The target is the eukaryotic translation initiation factor 3 subunit K-like protein of Teleopsis dalmanni.

Target sequence: MAKLEVFKAKTTAVANIKDIINSIEKYNPANKAALEEYVQSQSADESYDLEAYLSLLQLYKFYPKMVNNDISYMILLKCLSQIQRADFSIAKALLLPQQLNDLTVKVIFHMSEYLESADFPAFWKLAYEIPAMFVNVKGFFDAIRRHICVLVGLTFKKINKSTLNLLLGNIDDAELIIWIKKNNWKLVDNMVEMNAATQNENEVVLNDIGLDDVITLLTHIE

Starting nanobody, numbered sequentially rather than by an antibody scheme: QVQLVESGGGSVQPGGSLRLSCVVSGYSIRKYAHGWFRQVPGKGLEWVSGILDNVGLTYYADSVKGRFTISQDNAKNTVYLQMNSLKPEDTAMYYCAAGRILSNSADEYDYWGKGTQVTVSS

Backbone model:
Amino acid sequence: MAKLEVFKAKTTAVANIKDIINSIEKYNPANKAALEEYVQSQSADESYDLEAYLSLLQLYKFYPKMVNNDISYMILLKCLSQIQRADFSIAKALLLPQQLNDLTVKVIFHMSEYLESADFPAFWKLAYEIPAMFVNVKGFFDAIRRHICVLVGLTFKKINKSTLNLLLGNIDDAELIIWIKKNNWKLVDNMVEMNAATQNENEVVLNDIGLDDVITLLTHIE
Amino acid sequence: QVQLVESGGGSVQPGGSLRLSCVVSGYSIRKYAHGWFRQVPGKGLEWVSGILDNVGLTYYADSVKGRFTISQDNAKNTVYLQMNSLKPEDTAMYYCAAGRILSNSADEYDYWGKGTQVTVSS
């Protein structure tokens, strides 16, 4: 009975959240706690709702004394996990000066700079020094690894297994093999070979990723 | 068990310099971020500087940027705050703190020293 009532309450709260963000009620500060709880729930189950995140950041912008730093960190990390989207840049533009001065926010910005420049070894070194930051954002590291695999598959014909693992954050061998399999790549001796279909996409993606991103990635492979 | 011991405080005239030391024990200095906070009697804690040494990140409050330098010596288990061009408004009790996240919020720090007094006056 209690679990069913909690489930029904959650379902009702989610529907209420959609009504809030689709109306002028998204500007009502009485909805702060409901929106914050929704963000926490999405961070815990890997769901994503940019419109809700931006509504809450805009609410903080109208009511600066209501800023919740932990929720703001969650929103920034959720947006950062979608590296290929503009979401992080949009969220960043909505932050108040007091949030921009927050040291944890500055560290998140530093991580975003590493990811944008494809300096993945530096990203992992920083991220592994602050593991508590990611505890409440389920699937963040896997989202980053998915992005890295897309980039690697579009950039290289083949890559050394140890170099690939450096880019993926030095995961154990069993996990590394799972990622290789997910991407339909071949492991031959110590070399990982990319799919021929991936190479045909390199020309198109080079225009989208930019030459600077490819050059940056190549300079970190030794 | 866990201990942070500040030293190097004292009295100095405006424009002078002091170097604060924070000797840590009971944990691996490499696994923590460290910060310096200060407090004027009757006021709240003010964040001064923070360091995450393993990745080379240092940060400073605007009021001390360019005058103070935080550093860490892992072999000596010591965090330093070099304070140059001291001003009367730098007069405060200075605390060393250790936490798992680099932050300018005192609430994010798990371990604290007892403090060392810095007085800047003519």
């Amino acid at each position: 009975m209690a679990k069913l009532e909690v489930f029904k309450a959650k379902t009702t709260a989610v529907a209420n959240i959609k009504d809030i963000i689709n109306s002028i009620e998204k500007y009502n500060p009485a909805n702060k706690a409901a929106l914050e709880e929704y963000v926490q729930s999405q961070s815990a189950d890997e769901s994503y709702d940019l419109e809700a995140y931006l509504s809450l950041l805009q609410l903080y912008k109208f009511y600066p004394k209501m800023v919740n730093n932990d929720i703001s960190y969650m929103i920034l990390l959720k947006c950062l996990s979608q590296i290929q989207r503009a979401d992080f840049s949009i969220a960043k533009a909505l932050l108040l000066p007091q949030q921009l001065n927050d040291l944890t926010v500055k560290v998140i910005f530093h991580m975003s700079e590493y990811l944008e420049s494809a300096d993945f070894p530096a990203f992992w070194k920083l991220a592994y020094e602050i593991p508590a930051m990611f505890v409440n954002v389920k699937g963040f590291f896997d989202a980053i690894r998915r992005h890295i695999c897309v980039l690697v598959g579009l950039t290289f014909k083949k890559i050394n297994k140890s170099t690939l693992n450096l880019l993926l954050g030095n995961i154990d061998d069993a996990e590394l093999i799972i990622w290789i399999k997910k991407n339909n790549w071949k492991l031959v001796d110590n070399m990982v070979e990319m799919n021929a279909a991936t190479q045909n996409e390199n020309e198109v993606v080079l225009n989208d990723i930019g030459l600077d991103d490819v050059i940056t990635l190549l300079t970190h492979i030794e | 068990q866990v201990q942070l011991v500040e030293s190097g405080g004292g009295s100095v005239q405006p424009g002078g310099s002091l170097r604060l030391s924070c000797v840590v024990s009971g944990y691996s200095i490499r696994k923590y971020a460290h910060g310096w906070f200060r407090q004027v009697p009757g006021k709240g804690l003010e964040w001064v500087s923070g360091i995450l040494d393993n990745v080379g990140l240092t940060y400073y409050a605007d009021s001390v940027k360019g005058r103070f330098t935080i550093s860490q010596d892992n072999a000596k288990n010591t965090v330093y705050l070099q304070m140059n061009s001291l001003k009367p408004e730098d007069t405060a009790m200075y605390y060393c703190a250790a936490g798992r996240i680099l932050s300018n919020s005192a609430d994010e720090y798990d371990y604290w020293g007892k403090g060392t007094q810095v007085t800047v006056s003519s």

Every structure and outcome here is a computed prediction, and none rests on a measurement.

The first design edits the nanobody from N to R at position 54, Y to R at position 59 and L to Y at position 102. Predicted affinity is far lower than at the start. In the starting CDR2 loop, N54 hydrogen-bonds to target E129 and makes a backbone hydrogen bond with target K125, while Y59 rests against target L103 and K106. L102 in CDR3 also meets target L103. The variant cannot be placed reliably on the target, so its new contacts are unknown and no single edit can be blamed. The starting nanobody remains the running best.

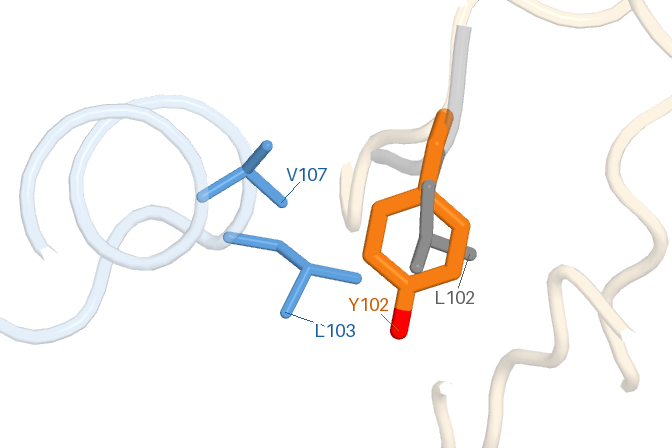
L to Y at position 102, overlaid on the earlier pose near target L103 and V107, with the old side chain gray, the new one orange and target residues blue. Dashes in these pictures mark polar contacts in a single prediction; a bond that most other predictions lack is treated as absent in the text.

The next design changes L to F at position 57 and Y to S at position 59. The pair is predicted to be severely damaging and is dropped. Binder L57 lies against target H110 and L126, and Y59 covers target L103 and K106. No dependable bound arrangement emerges for the variant. Phenylalanine may fit poorly in the leucine's space, or serine may be too small to replace the tyrosine ring.

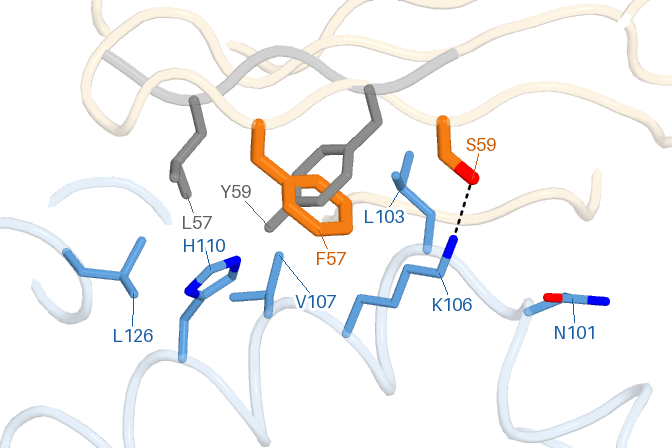
L to F at position 57 and Y to S at position 59, with target L103, K106, H110 and L126.

In CDR3, a single edit changes E to K at position 108. Predicted affinity is much higher, and this design becomes the running best. The glutamate has no stable partner on the target, whereas the lysine forms a salt bridge with target D70. Reversing the charge plausibly turns repulsion between acidic side chains into attraction. The effect also spreads along the loop, where binder L102 gains a backbone hydrogen bond with target T104 and a nonpolar contact with target V107.

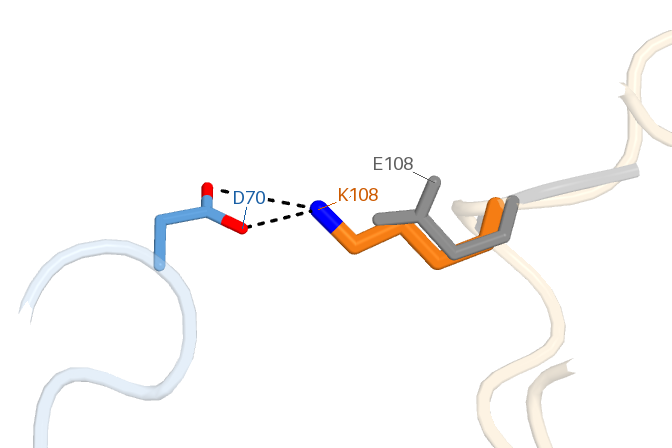
E to K at position 108, with target D70.

With K108 in place, a design combines R to S at position 100, I to V at position 101 and S to Y at position 103. Predicted affinity is lower, so the edits are discarded. Binder I101 sits against target T104, A132 and M133, but the shorter valine only grazes A132. Positions 100 and 103 make marginal contacts both before and after. Binder W47, Y59 and D62 gain contacts, while L52 leaves target E129 and N104 loses its hydrogen bond to the backbone of target N101. The gains apparently do not offset the losses.

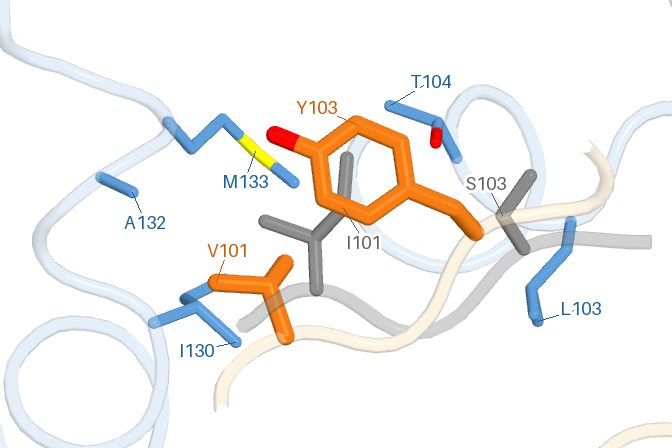
S to Y at position 103 and I to V at position 101, with target L103, T104, A132 and M133.

The following edit, R to S at position 30 in CDR1, is predicted to be tolerated, with essentially no change. Either side chain only brushes target E129, which suggests that the arginine's charge contributes little. Opposite charges near each other do not always make a useful salt bridge. The running best keeps R30.

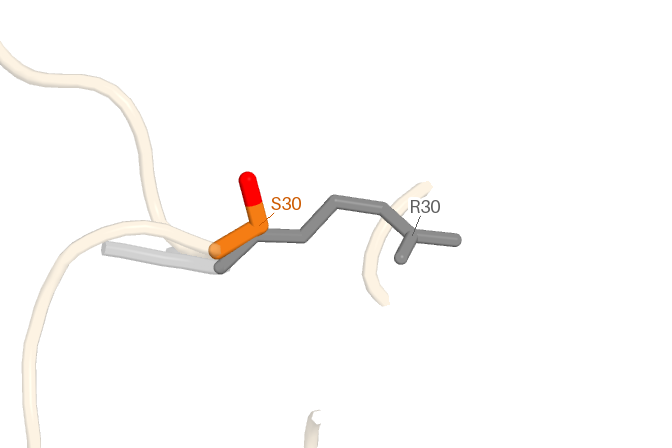
R to S at position 30, with no target residue close enough to be drawn.

Changing N to S at position 104 in CDR3 lowers predicted affinity. The asparagine hydrogen-bonds to the backbone of target N101 and L103. Serine keeps the L103 bond but exchanges N101 for target D102. Although binder W47, V55 and Y59 pick up contacts, L102 loses its hold on target T104 and V107, and the K108 salt bridge disappears. N104 therefore seems to help position the whole loop, and it is retained.

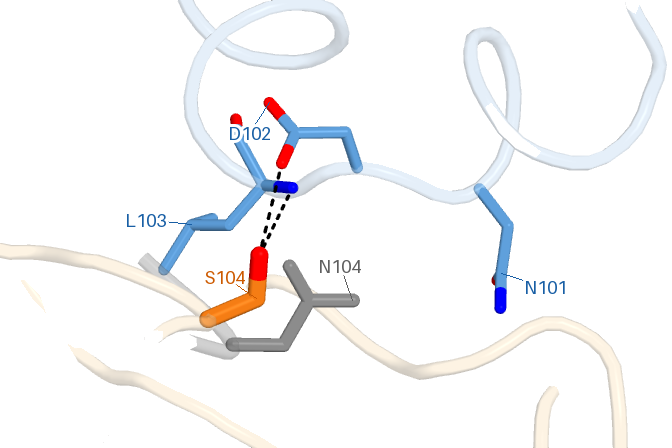
N to S at position 104, with target N101, D102 and L103.

Another design pairs L to R at position 57 with N to V at position 104. It is predicted to be very damaging and is set aside. In the running best, L57 touches target H110 and N104 bonds to the target backbone, but the variant has no trustworthy placement. A valine side chain cannot form hydrogen bonds, and arginine puts a long, charged group where a nonpolar one sits. Either could contribute.

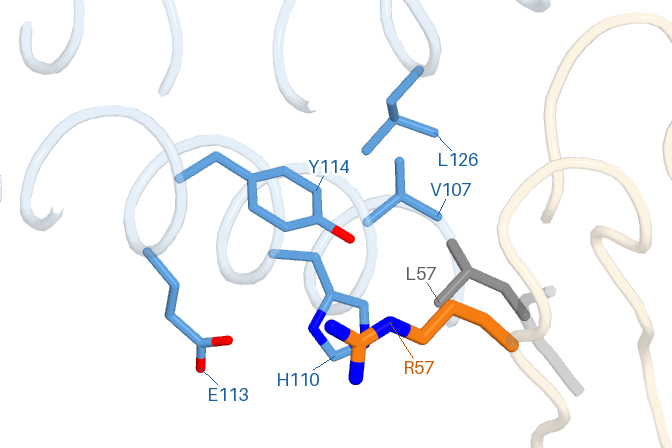
L to R at position 57, with target V107, H110, E113, Y114 and L126.

Within CDR2, N to L at position 54 comes together with L to W at position 57. Predicted affinity falls sharply, and neither edit is kept. L54 still touches target K125 and E129 but lacks the asparagine's hydrogen bonds. W57 spreads beyond target H110 to V107, Y114 and L126. Meanwhile, binder L52 loses target E129, and V55 loses target K125 and L126. The larger ring's extra coverage apparently cannot make up for the missing polar bonds and disturbed neighbours.

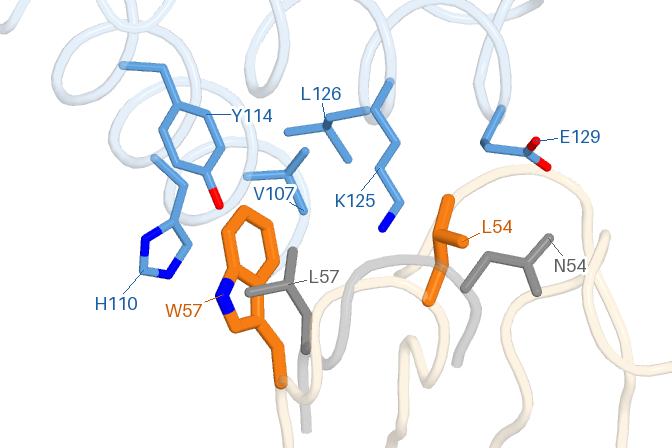
L to W at position 57 and N to L at position 54, with target H110, Y114, K125, L126 and E129.

A CDR1 design changes I to V at position 29, R to S at position 30 and K to R at position 31. The combination is predicted to be advantageous, and all three edits join K108 in the running best. The contacts do not explain the gain: positions 29 and 31 have no persistent target partner before or after, and position 30 still only skims target E129. Since S30 alone is neutral, the benefit presumably involves the other edits, perhaps through the loop's shape.

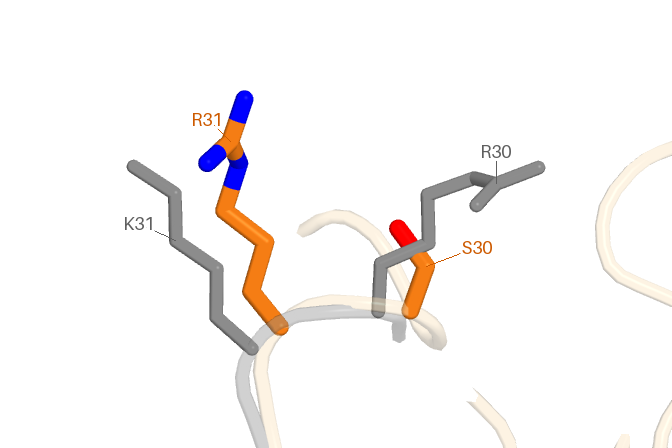
R to S at position 30 and K to R at position 31, with no target residue near enough to show.

Back in CDR3, the edits are I to V at position 101, L to F at position 102 and S to A at position 103. Predicted affinity is far lower, and the running best stands. Binder I101 lies against target T104 and M133, whereas valine makes only glancing contact with T104 and A132. F102 preserves the leucine's contacts, and position 103 stays peripheral. Both designs containing V101 lose packing and fare worse, which points toward the shortened side chain, though neither isolates it.

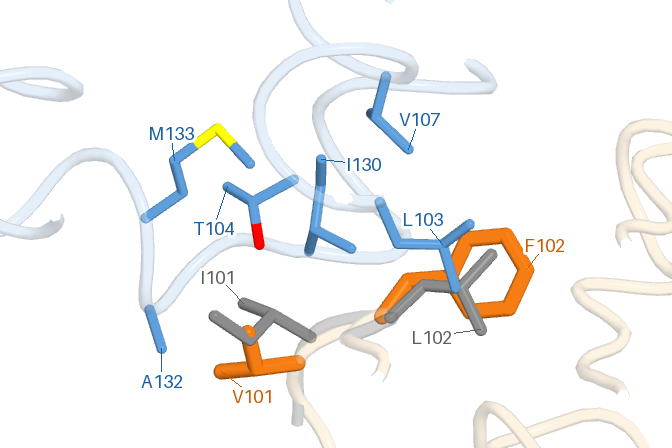
L to F at position 102 and I to V at position 101, with target L103, T104, V107, A132 and M133.

Next come L to F at position 52, L to E at position 102 and S to G at position 103. Together they are predicted to be highly damaging and are not carried forward. Binder L52 and S103 touch the target only lightly, but L102 nestles against target L103 and V107. How the variant would sit is uncertain. A charged glutamate probably suits that nonpolar patch poorly, and glycine may loosen the loop.

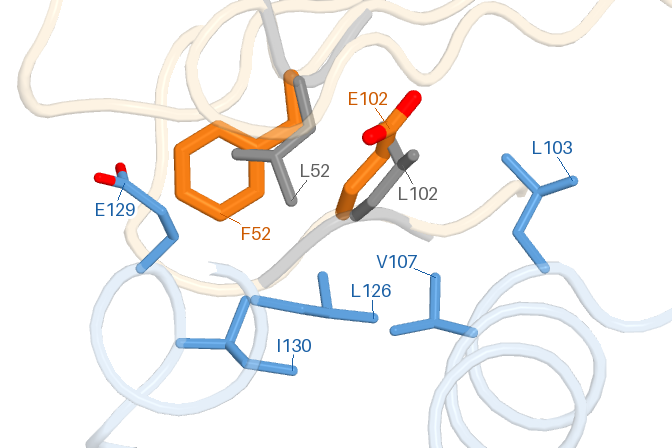
L to E at position 102 and L to F at position 52, overlaid on the earlier pose with target L103, V107, L126, E129 and I130.

With I to F at position 101 and N to D at position 104, predicted affinity is much lower, so both edits are dropped. The original residues meet target T104 and M133 and the backbone of target N101 and L103, respectively. No reliable complex shows what their replacements do. The ring may crowd its site, and aspartate, despite resembling asparagine in shape, adds a charge and cannot donate the same hydrogen bonds.

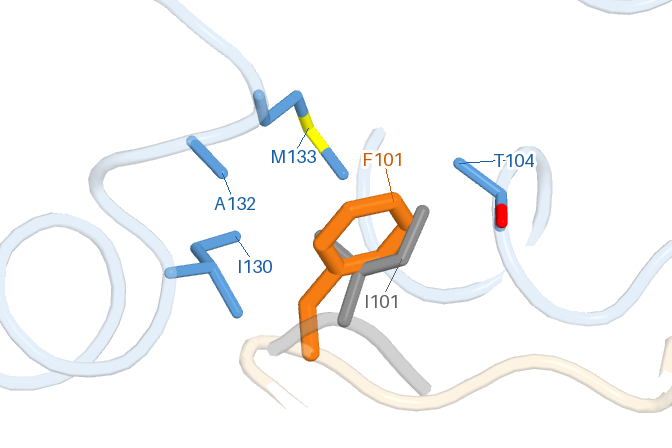
I to F at position 101, with target T104, I130, A132 and M133.

A further design changes S to A at position 30, L to F at position 52 and Y to F at position 59. It is predicted to be damaging, leaving the running best unchanged. A30 gives up a faint contact with target E129, while F52 presses more closely than leucine against target E129 and I130. F59 still covers target L103 and K106. Elsewhere, binder V55 trades target K125 for E129, and R100 loses target A132. These shifts or the missing tyrosine hydroxyl could account for the decline.

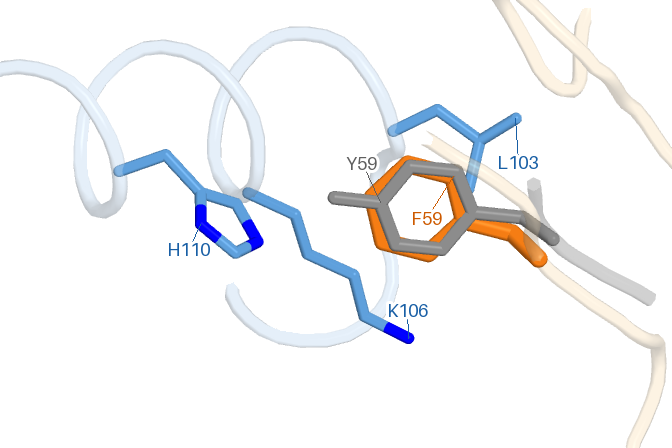
Y to F at position 59, with target L103, K106 and H110.

Editing A to P at position 33 in CDR1 and T to I at position 58 in CDR2 gives higher predicted affinity, and both edits enter the running best. Neither original residue has a lasting target contact. P33 just reaches target I130, and I58 still has no regular partner, so direct contacts explain little. Proline restricts the backbone and isoleucine suits a β-strand, so either might steady the binding surface.

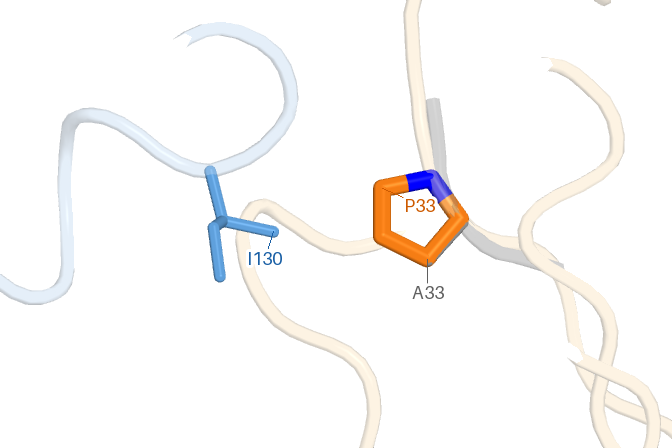
A to P at position 33, with target I130.

This last design is the best overall, with predicted affinity far above that of the start. It carries V29, S30, R31, P33, I58 and K108, and its interface is modelled with confidence.

Final sequence: QVQLVESGGGSVQPGGSLRLSCVVSGYSVSRYPHGWFRQVPGKGLEWVSGILDNVGLIYYADSVKGRFTISQDNAKNTVYLQMNSLKPEDTAMYYCAAGRILSNSADKYDYWGKGTQVTVSS

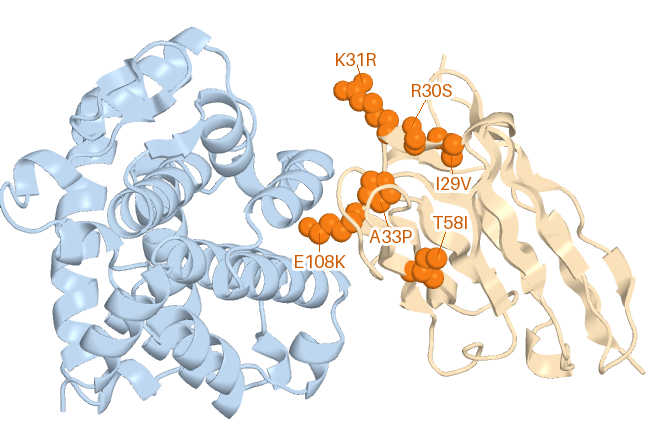
The whole final complex, with the target pale blue, the binder pale orange and the side chains that differ from the start as orange spheres.

Against this target, the predictions most clearly favor a positive side chain at binder position 108, where lysine pairs with target D70. Elsewhere in CDR3, they favor asparagine at 104 to bond with the target backbone, leucine at 102 against target L103 and V107, and isoleucine at 101 against target A132 and M133, with binder R100 alongside.

In CDR2, they favor a hydrogen-bonding N54 facing target K125 and E129, surrounded by the moderately sized nonpolar residues L52, V55 and L57. Binder Y59 covers target L103 and K106 and hydrogen-bonds to target H110 in the final model, while framework W47 also meets target L103.

The predictions disfavor replacing N104. They also disfavor combinations that shorten I101, strip the polar group from position 54, shrink Y59, or put bulk or charge at 52, 57 and 102, although those edits are never isolated. Overall, they favor preserving the central contacts and seeking gains at the edge of the interface and in the residues that support the loops.